# Shaping a nanobody against a β-hydroxyacyl-ACP dehydratase

A glutamate stands out from a helix near the start of the target chain, offering hydrogen bonds and a negative charge to whatever approaches. The target is a β-hydroxyacyl-ACP dehydratase from Hyphomicrobiales, possibly one domain of a longer protein, and the binder is a nanobody of 112 residues. Every structure and outcome described here is computed, and nothing has been measured.

Target sequence: MNRTELLKLLPYGDAFLWIDRCFDIEPGRSIRAEMHYQSGHPILDAHFARGSKFVPGCLIVEQVCQAALALALSQTASKVTYLLGRVEARFEKMVPLSSTILCEVTIKPSATGVIVISGVSSVTGLGQIAKVKAVASPITGIAW

Starting nanobody: EVQLVESGGGLVQAGGSLRLSCVASGITISDNIMAWYRQPPGNERDWVATIIDESTMYADSVKGRFTVSRDNAKNTLYLQMNSLEPEDTATYYCWDKDTSIWGQGTLVTVSS

Numbering runs sequentially along each chain and follows no antibody scheme. The glutamate is the target's Glu5, which shares its helix with Lys8 and Leu9. The binder's CDR2 loop lies against this helix, while its CDR3 loop and framework residues meet the target stretch from Ser74 to Lys79.

Each round makes one change to the parent, the best design so far, and is judged against it.

## CDR3 and the Ile25 patch

Round 1 makes Asp98→Pro in CDR3, where the aspartate has a backbone-mediated hydrogen bond with the target's Lys79. The variant scores level with the parent and is set aside. Proline keeps no steady contact, while elsewhere the binder's Asp60 gains a salt bridge to the target's Arg29. Either the lost bond matters little or the gain offsets it.

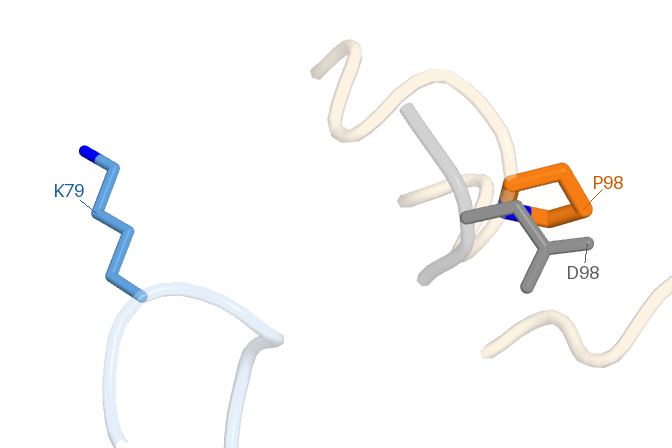
Asp98→Pro beside Lys79, with the old side chain in gray, the new one in orange and the target's residues in blue. Dashes in these pictures mark polar contacts in a single prediction; the text follows the consensus of the predictions, so the two can differ.

In round 2, Lys97→Leu replaces a CDR3 lysine that only grazes the target's Leu9, Leu73, Thr76, Ser78 and Lys79. The result is expected to be a far weaker binder and is dropped. No reliable pose emerges, so there are no new contacts to read. Leucine is shorter, branched and uncharged, which suggests that lysine's reach or polar tip matters more than its light contacts imply.

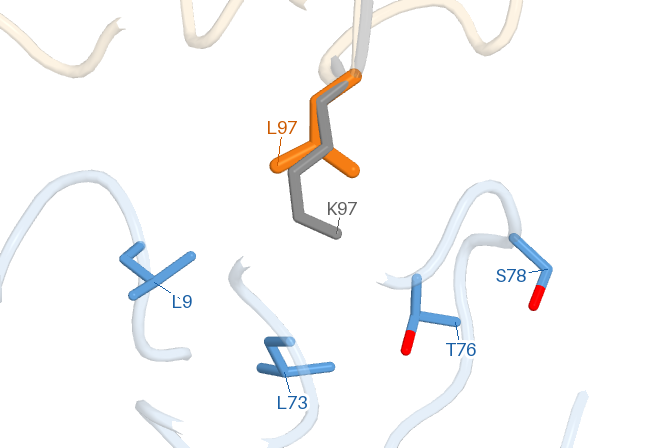
Lys97→Leu, laid onto the parent's pose, with the target's Leu9, Leu73, Thr76 and Ser78.

The binder's Met57, in CDR2, rests against the target's Met1, Ile25 and Ser74. Round 3 tries Met57→Leu, which scores above the parent and takes its place. Leucine retains only the Ile25 contact, and the salt bridge from the binder's Asp60 to the target's Arg29 appears again. That bridge brought no net gain in round 1, so the likelier explanation is that a compact, less flexible side chain fits this hydrophobic spot well.

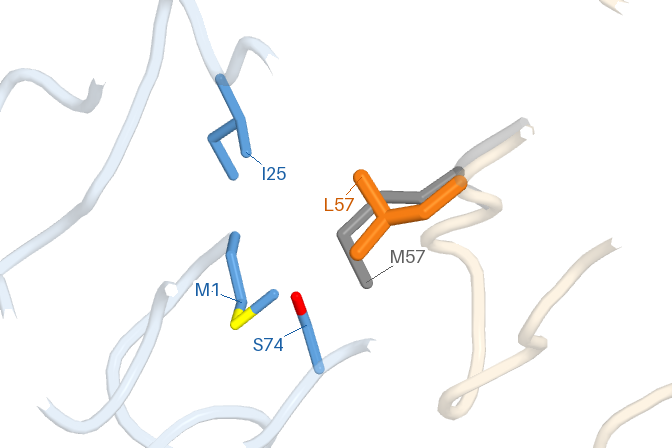
Met57→Leu with the target's Met1, Ile25 and Ser74.

Round 4 follows with Leu57→Phe, exchanging the leucine that lies against the target's Ile25. This design is far inferior by the score, and leucine stays. The complex cannot be modelled with confidence. A rigid aromatic ring is probably too bulky for a space that accepts methionine and leucine.

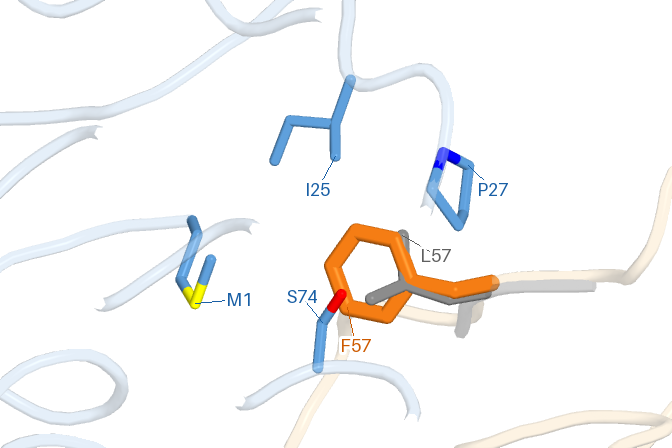
Leu57→Phe with the target's Met1, Ile25, Pro27 and Ser74.

Round 5 tests Asp98→Leu, at an aspartate that in the current parent only brushes the target's Lys79. The score hardly moves, and the parent is kept. Leucine makes a backbone-mediated hydrogen bond with Lys79, something that needs no particular side chain. With proline also tolerated, position 98 seems to depend little on its side chain.

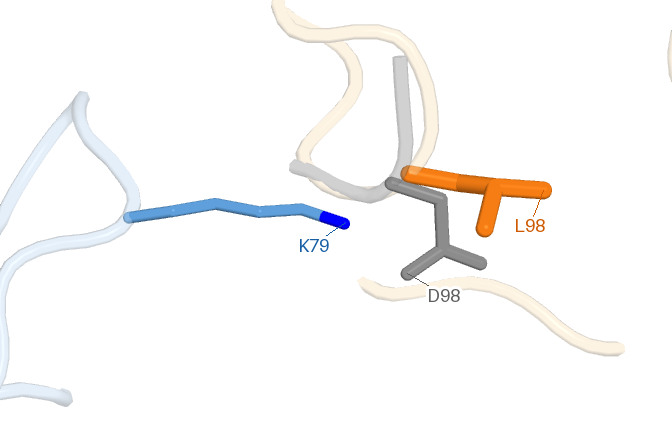
Asp98→Leu beside the target's Lys79.

## Along the Glu5 helix

Glu54→Thr, in round 6, alters a CDR2 residue whose backbone hydrogen-bonds to the target's Glu5. The variant is expected to bind about as well as the parent and is not adopted. Threonine preserves the bond. Removing an acid near a target acid might seem helpful, but the contact here runs through the main chain, which both residues share.

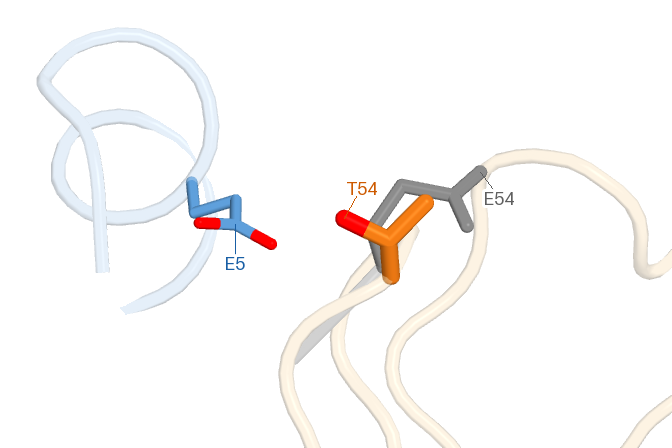
Glu54→Thr beside the target's Glu5.

Round 7 makes Lys97→Val, where the lysine sits lightly among the target's Leu9, Leu73, Thr76, Ser78, Lys79 and Trp144. It scores far below the parent and is discarded. As with leucine, the prediction settles on no trustworthy arrangement. Valine is shorter still, and likewise has no side-chain group that can donate a hydrogen bond.

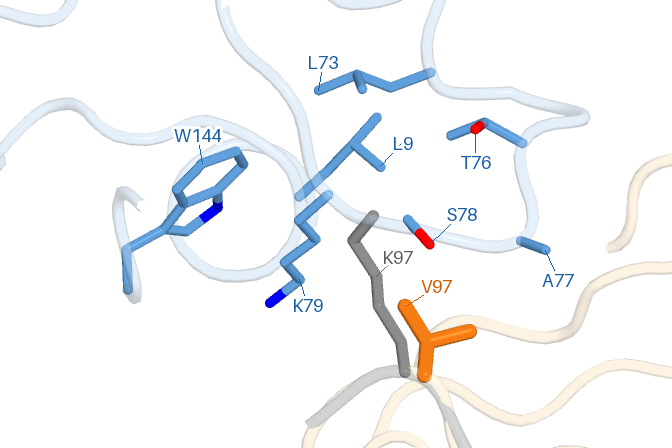
Lys97→Val with the target's Leu9, Leu73, Thr76, Ala77, Ser78, Lys79 and Trp144.

The binder's Ser55, in CDR2, holds the target's Glu5 through both its backbone and its hydroxyl. Round 8 makes Ser55→Thr, and the variant, expected to be a stronger binder, becomes the parent. Threonine keeps the same hydrogen bonds, so these alone do not explain the gain. Its extra methyl group may steady the hydroxyl's orientation or fill a little space near the target's Met1.

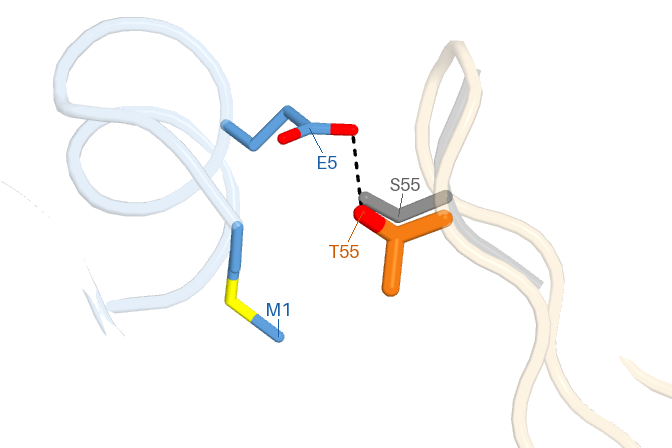
Ser55→Thr with the target's Met1 and Glu5.

Round 9 tries Lys97→Met, with the lysine now in slight contact with the target's Leu9, Lys79 and Trp144. By the score this is far inferior, and lysine remains. Methionine does settle against Leu9 and Lys79. The binder's Tyr37 also gains a hydrogen bond to the backbone of the target's Thr76, and the binder's Asp98 trades its backbone-mediated bond with Lys79 for a salt bridge. These contacts do not account for the drop. Since methionine has roughly lysine's reach, the missing charged, hydrogen-bonding tip is the likely cause.

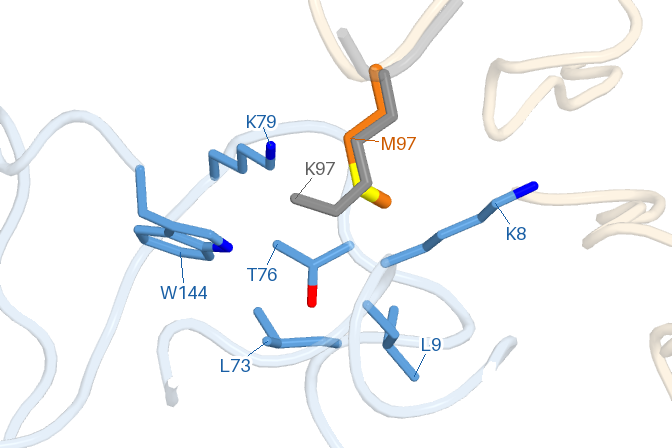
Lys97→Met with the target's Lys8, Leu9, Leu73, Thr76, Lys79 and Trp144.

In CDR1, round 10 makes Asp31→Tyr at a residue that just reaches the target's Lys8. The two designs score alike, so the aspartate is retained. Tyrosine forms a backbone-mediated hydrogen bond with Lys8, but its large ring finds no packing partner, which may be why it adds nothing.

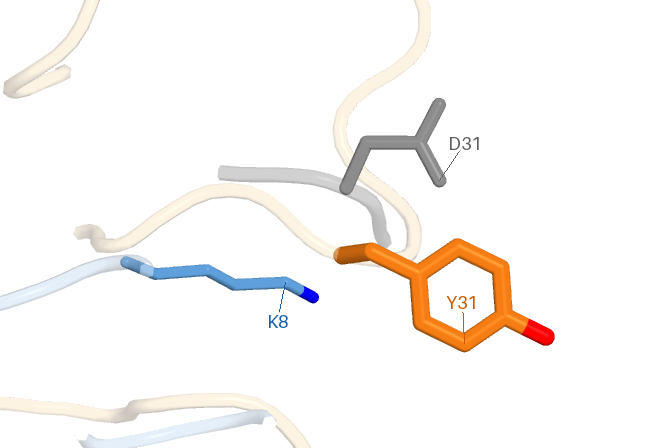
Asp31→Tyr beside the target's Lys8.

Round 11 makes Ile52→Thr in CDR2, where the isoleucine nestles against the target's Met1, Glu5 and Leu9. The variant is expected to be a weaker binder and goes no further. Threonine touches Glu5 and hydrogen-bonds to it, but gives up Met1 and Leu9. The binder's Asp53 shifts as well, gaining a backbone bond to Glu5 and easing their charge conflict while losing its packing with Lys8. The binder's Asp98 loses its bond to the target's Lys79. The new polar contacts apparently cannot repay the lost hydrophobic cover.

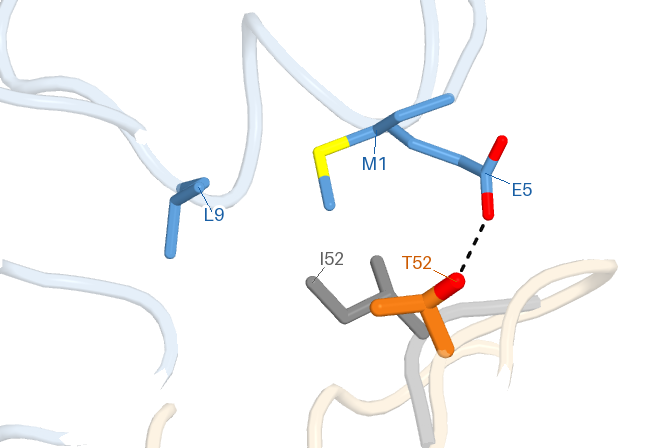
Ile52→Thr with the target's Met1, Glu5 and Leu9.

## The Lys79 loop and the helix opposite

Ser100→Asp, in round 12, places an acid at a CDR3 position that skims the target's Lys79. The score is essentially unchanged, and the change is left behind. Aspartate stays at the fringe of the target's Ala77 and Lys79 without forming a salt bridge. Elsewhere the binder's Asp31 pairs with the target's Lys8, and the binder's Trp95 meets the target's Ser78, to no net benefit. Simply placing opposite charges near each other seems insufficient.

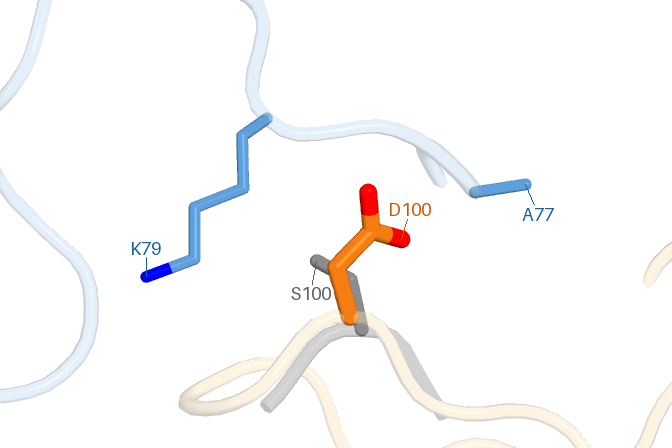
Ser100→Asp with the target's Ala77 and Lys79.

Round 13 makes Thr55→Asn, replacing the threonine that binds the target's Glu5 by backbone and side chain. It scores far below the parent, which keeps its threonine. Asparagine still hydrogen-bonds to Glu5 through its side chain, but the backbone bonds from binder positions 54 and 55 both vanish. The longer amide probably holds the glutamate away from the loop, whereas the short hydroxyl of serine or threonine lets it reach the main chain too.

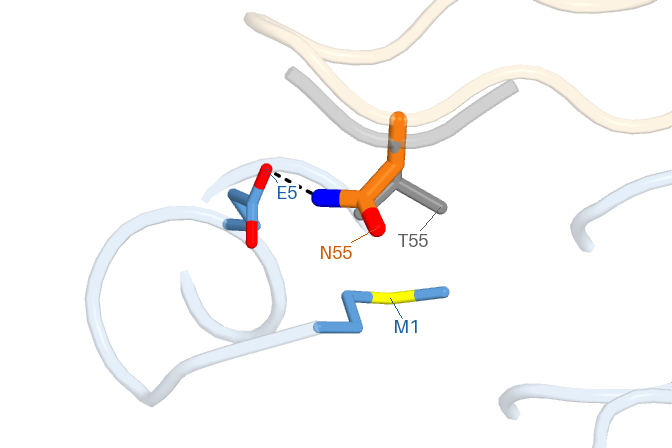
Thr55→Asn with the target's Met1 and Glu5.

Round 14 tests Lys97→Arg, again starting from a lysine in faint contact with the target's Leu9, Lys79 and Trp144. This design is superior by the score and becomes the parent. Arginine lies firmly against those residues and hydrogen-bonds to the backbone of the target's Lys8 and Leu9. Its guanidinium group is well suited to donating bonds to backbone carbonyls, and this appears to outweigh having the positive Lys79 close by. The binder's Asp98 loses its bond to Lys79, and the Asp31 and Trp95 contacts of round 12 return. Those did not help then, so arginine's own contacts are the more plausible source of the gain.

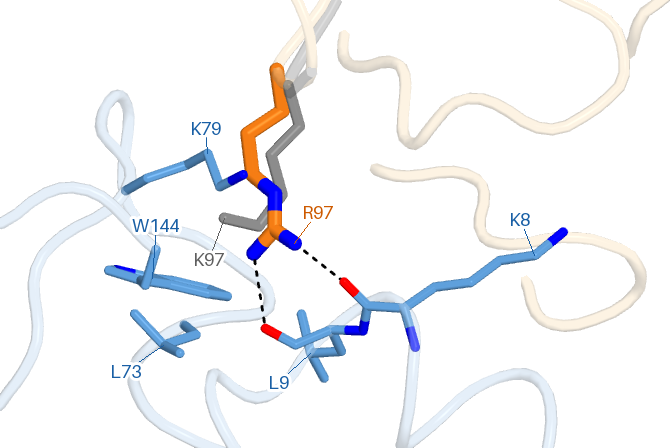
Lys97→Arg with the target's Lys8, Leu9, Leu73, Lys79 and Trp144.

The change in round 15 is Tyr58→Met, at a CDR2 residue in marginal contact with the target's Pro27. It scores on a par with the parent and is not carried forward. Methionine is equally distant, suggesting that this position lies outside the working interface.

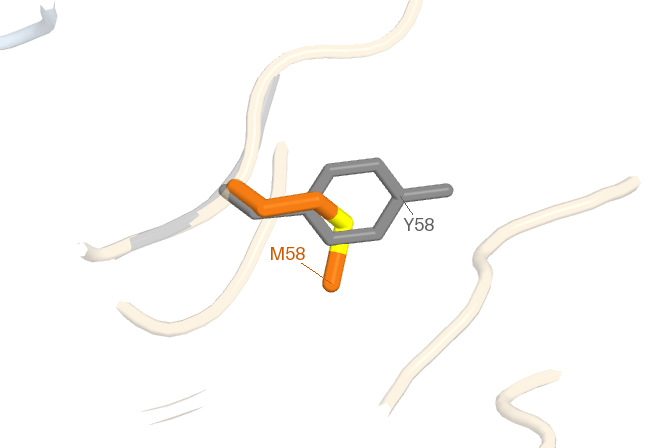
Tyr58→Met, with no target residue near enough to be drawn.

Round 16 makes Arg97→Leu, replacing the arginine that bonds to the backbone of the target's Lys8 and Leu9 and leans on Leu9, Lys79 and Trp144. A far weaker binder is expected, so arginine stays. The pose again becomes uncertain. Leucine, valine and methionine have all fared badly here, which points to a need for both length and a positively charged hydrogen-bond donor.

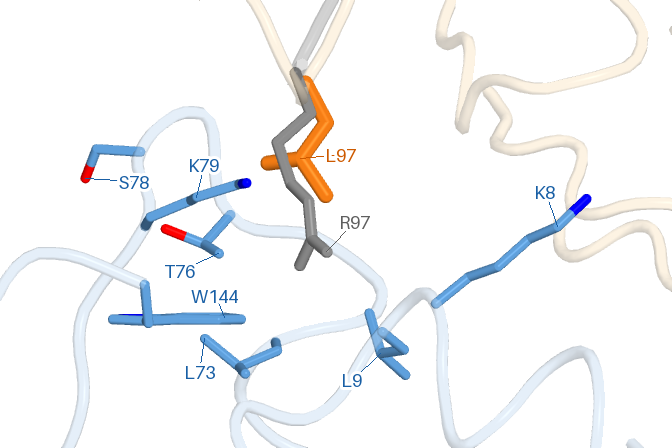
Arg97→Leu with the target's Lys8, Leu9, Leu73, Thr76, Ser78, Lys79 and Trp144.

The binder's Asp53, in CDR2, touches the target's Glu5 and Lys8, forming a salt bridge with the lysine while sitting close to the like-charged glutamate. Round 17 makes Asp53→Leu, which scores above the parent and is adopted. Leucine lies across the target's Thr4, Glu5 and Lys8. The binder's Thr50 gains packing with the target's Ser74, and the binder's Asp31 loses its salt bridge to Lys8. Relieving repulsion and covering the carbon-rich parts of these side chains seems to be worth more than the exposed ion pairs given up.

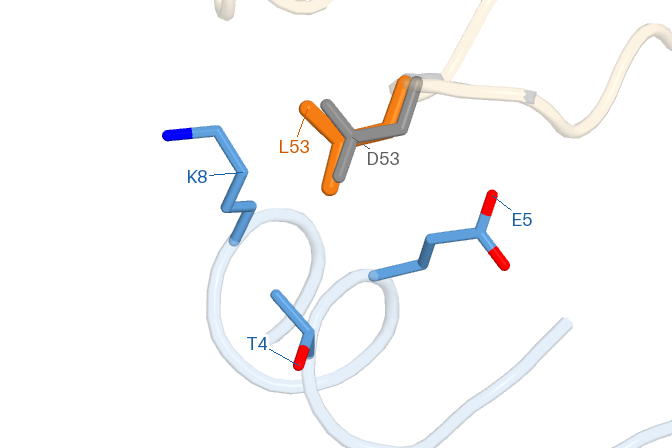
Asp53→Leu with the target's Thr4, Glu5 and Lys8.

## What this target asks of a binder

The best design carries Asp53→Leu/Ser55→Thr/Met57→Leu/Lys97→Arg. It is expected to be a much stronger binder than the starting nanobody, and its interface is predicted with confidence.

Final nanobody: EVQLVESGGGLVQAGGSLRLSCVASGITISDNIMAWYRQPPGNERDWVATIILETTLYADSVKGRFTVSRDNAKNTLYLQMNSLEPEDTATYYCWDRDTSIWGQGTLVTVSS

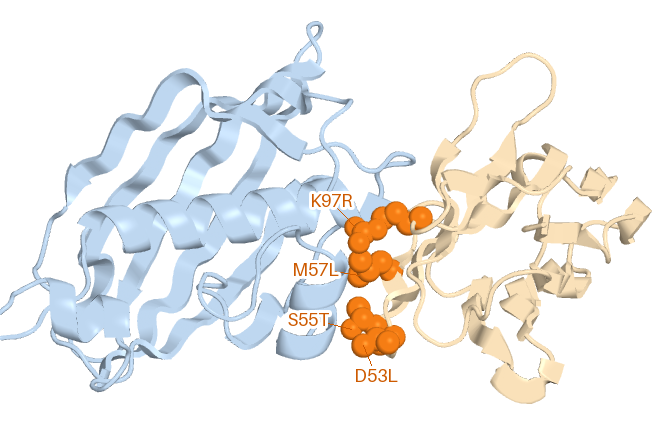
The whole final complex, with the target in pale blue, the binder in pale orange and the side chains that differ from the start as orange spheres.

Around the target's Glu5, the predictions favor a short hydroxyl side chain at binder position 55, preferably threonine, with the backbone of positions 54 and 55 also bonding to the glutamate. Beside it they favor hydrophobic cover: isoleucine at 52 over the target's Met1 and Leu9, and leucine at 53 along the helix. Position 57 does best with leucine against the target's Ile25. Position 97 calls for a long, positive side chain, with arginine preferred, apparently because it reaches the backbone of the target's Lys8 and Leu9.

The binder's Ile33, Tyr37, Trp47, Thr50, Trp95 and Trp102 also line the modelled interface, mostly along the target's Ser74 to Ser78, but they were never varied, so their preferences are unknown. Binder positions 31, 54, 58, 98 and 100 are indifferent to the changes tried.

The predictions argue against a purely hydrophobic side chain at 97, phenylalanine at 57, asparagine at 55, threonine at 52 and an acid at 53 next to the target's Glu5.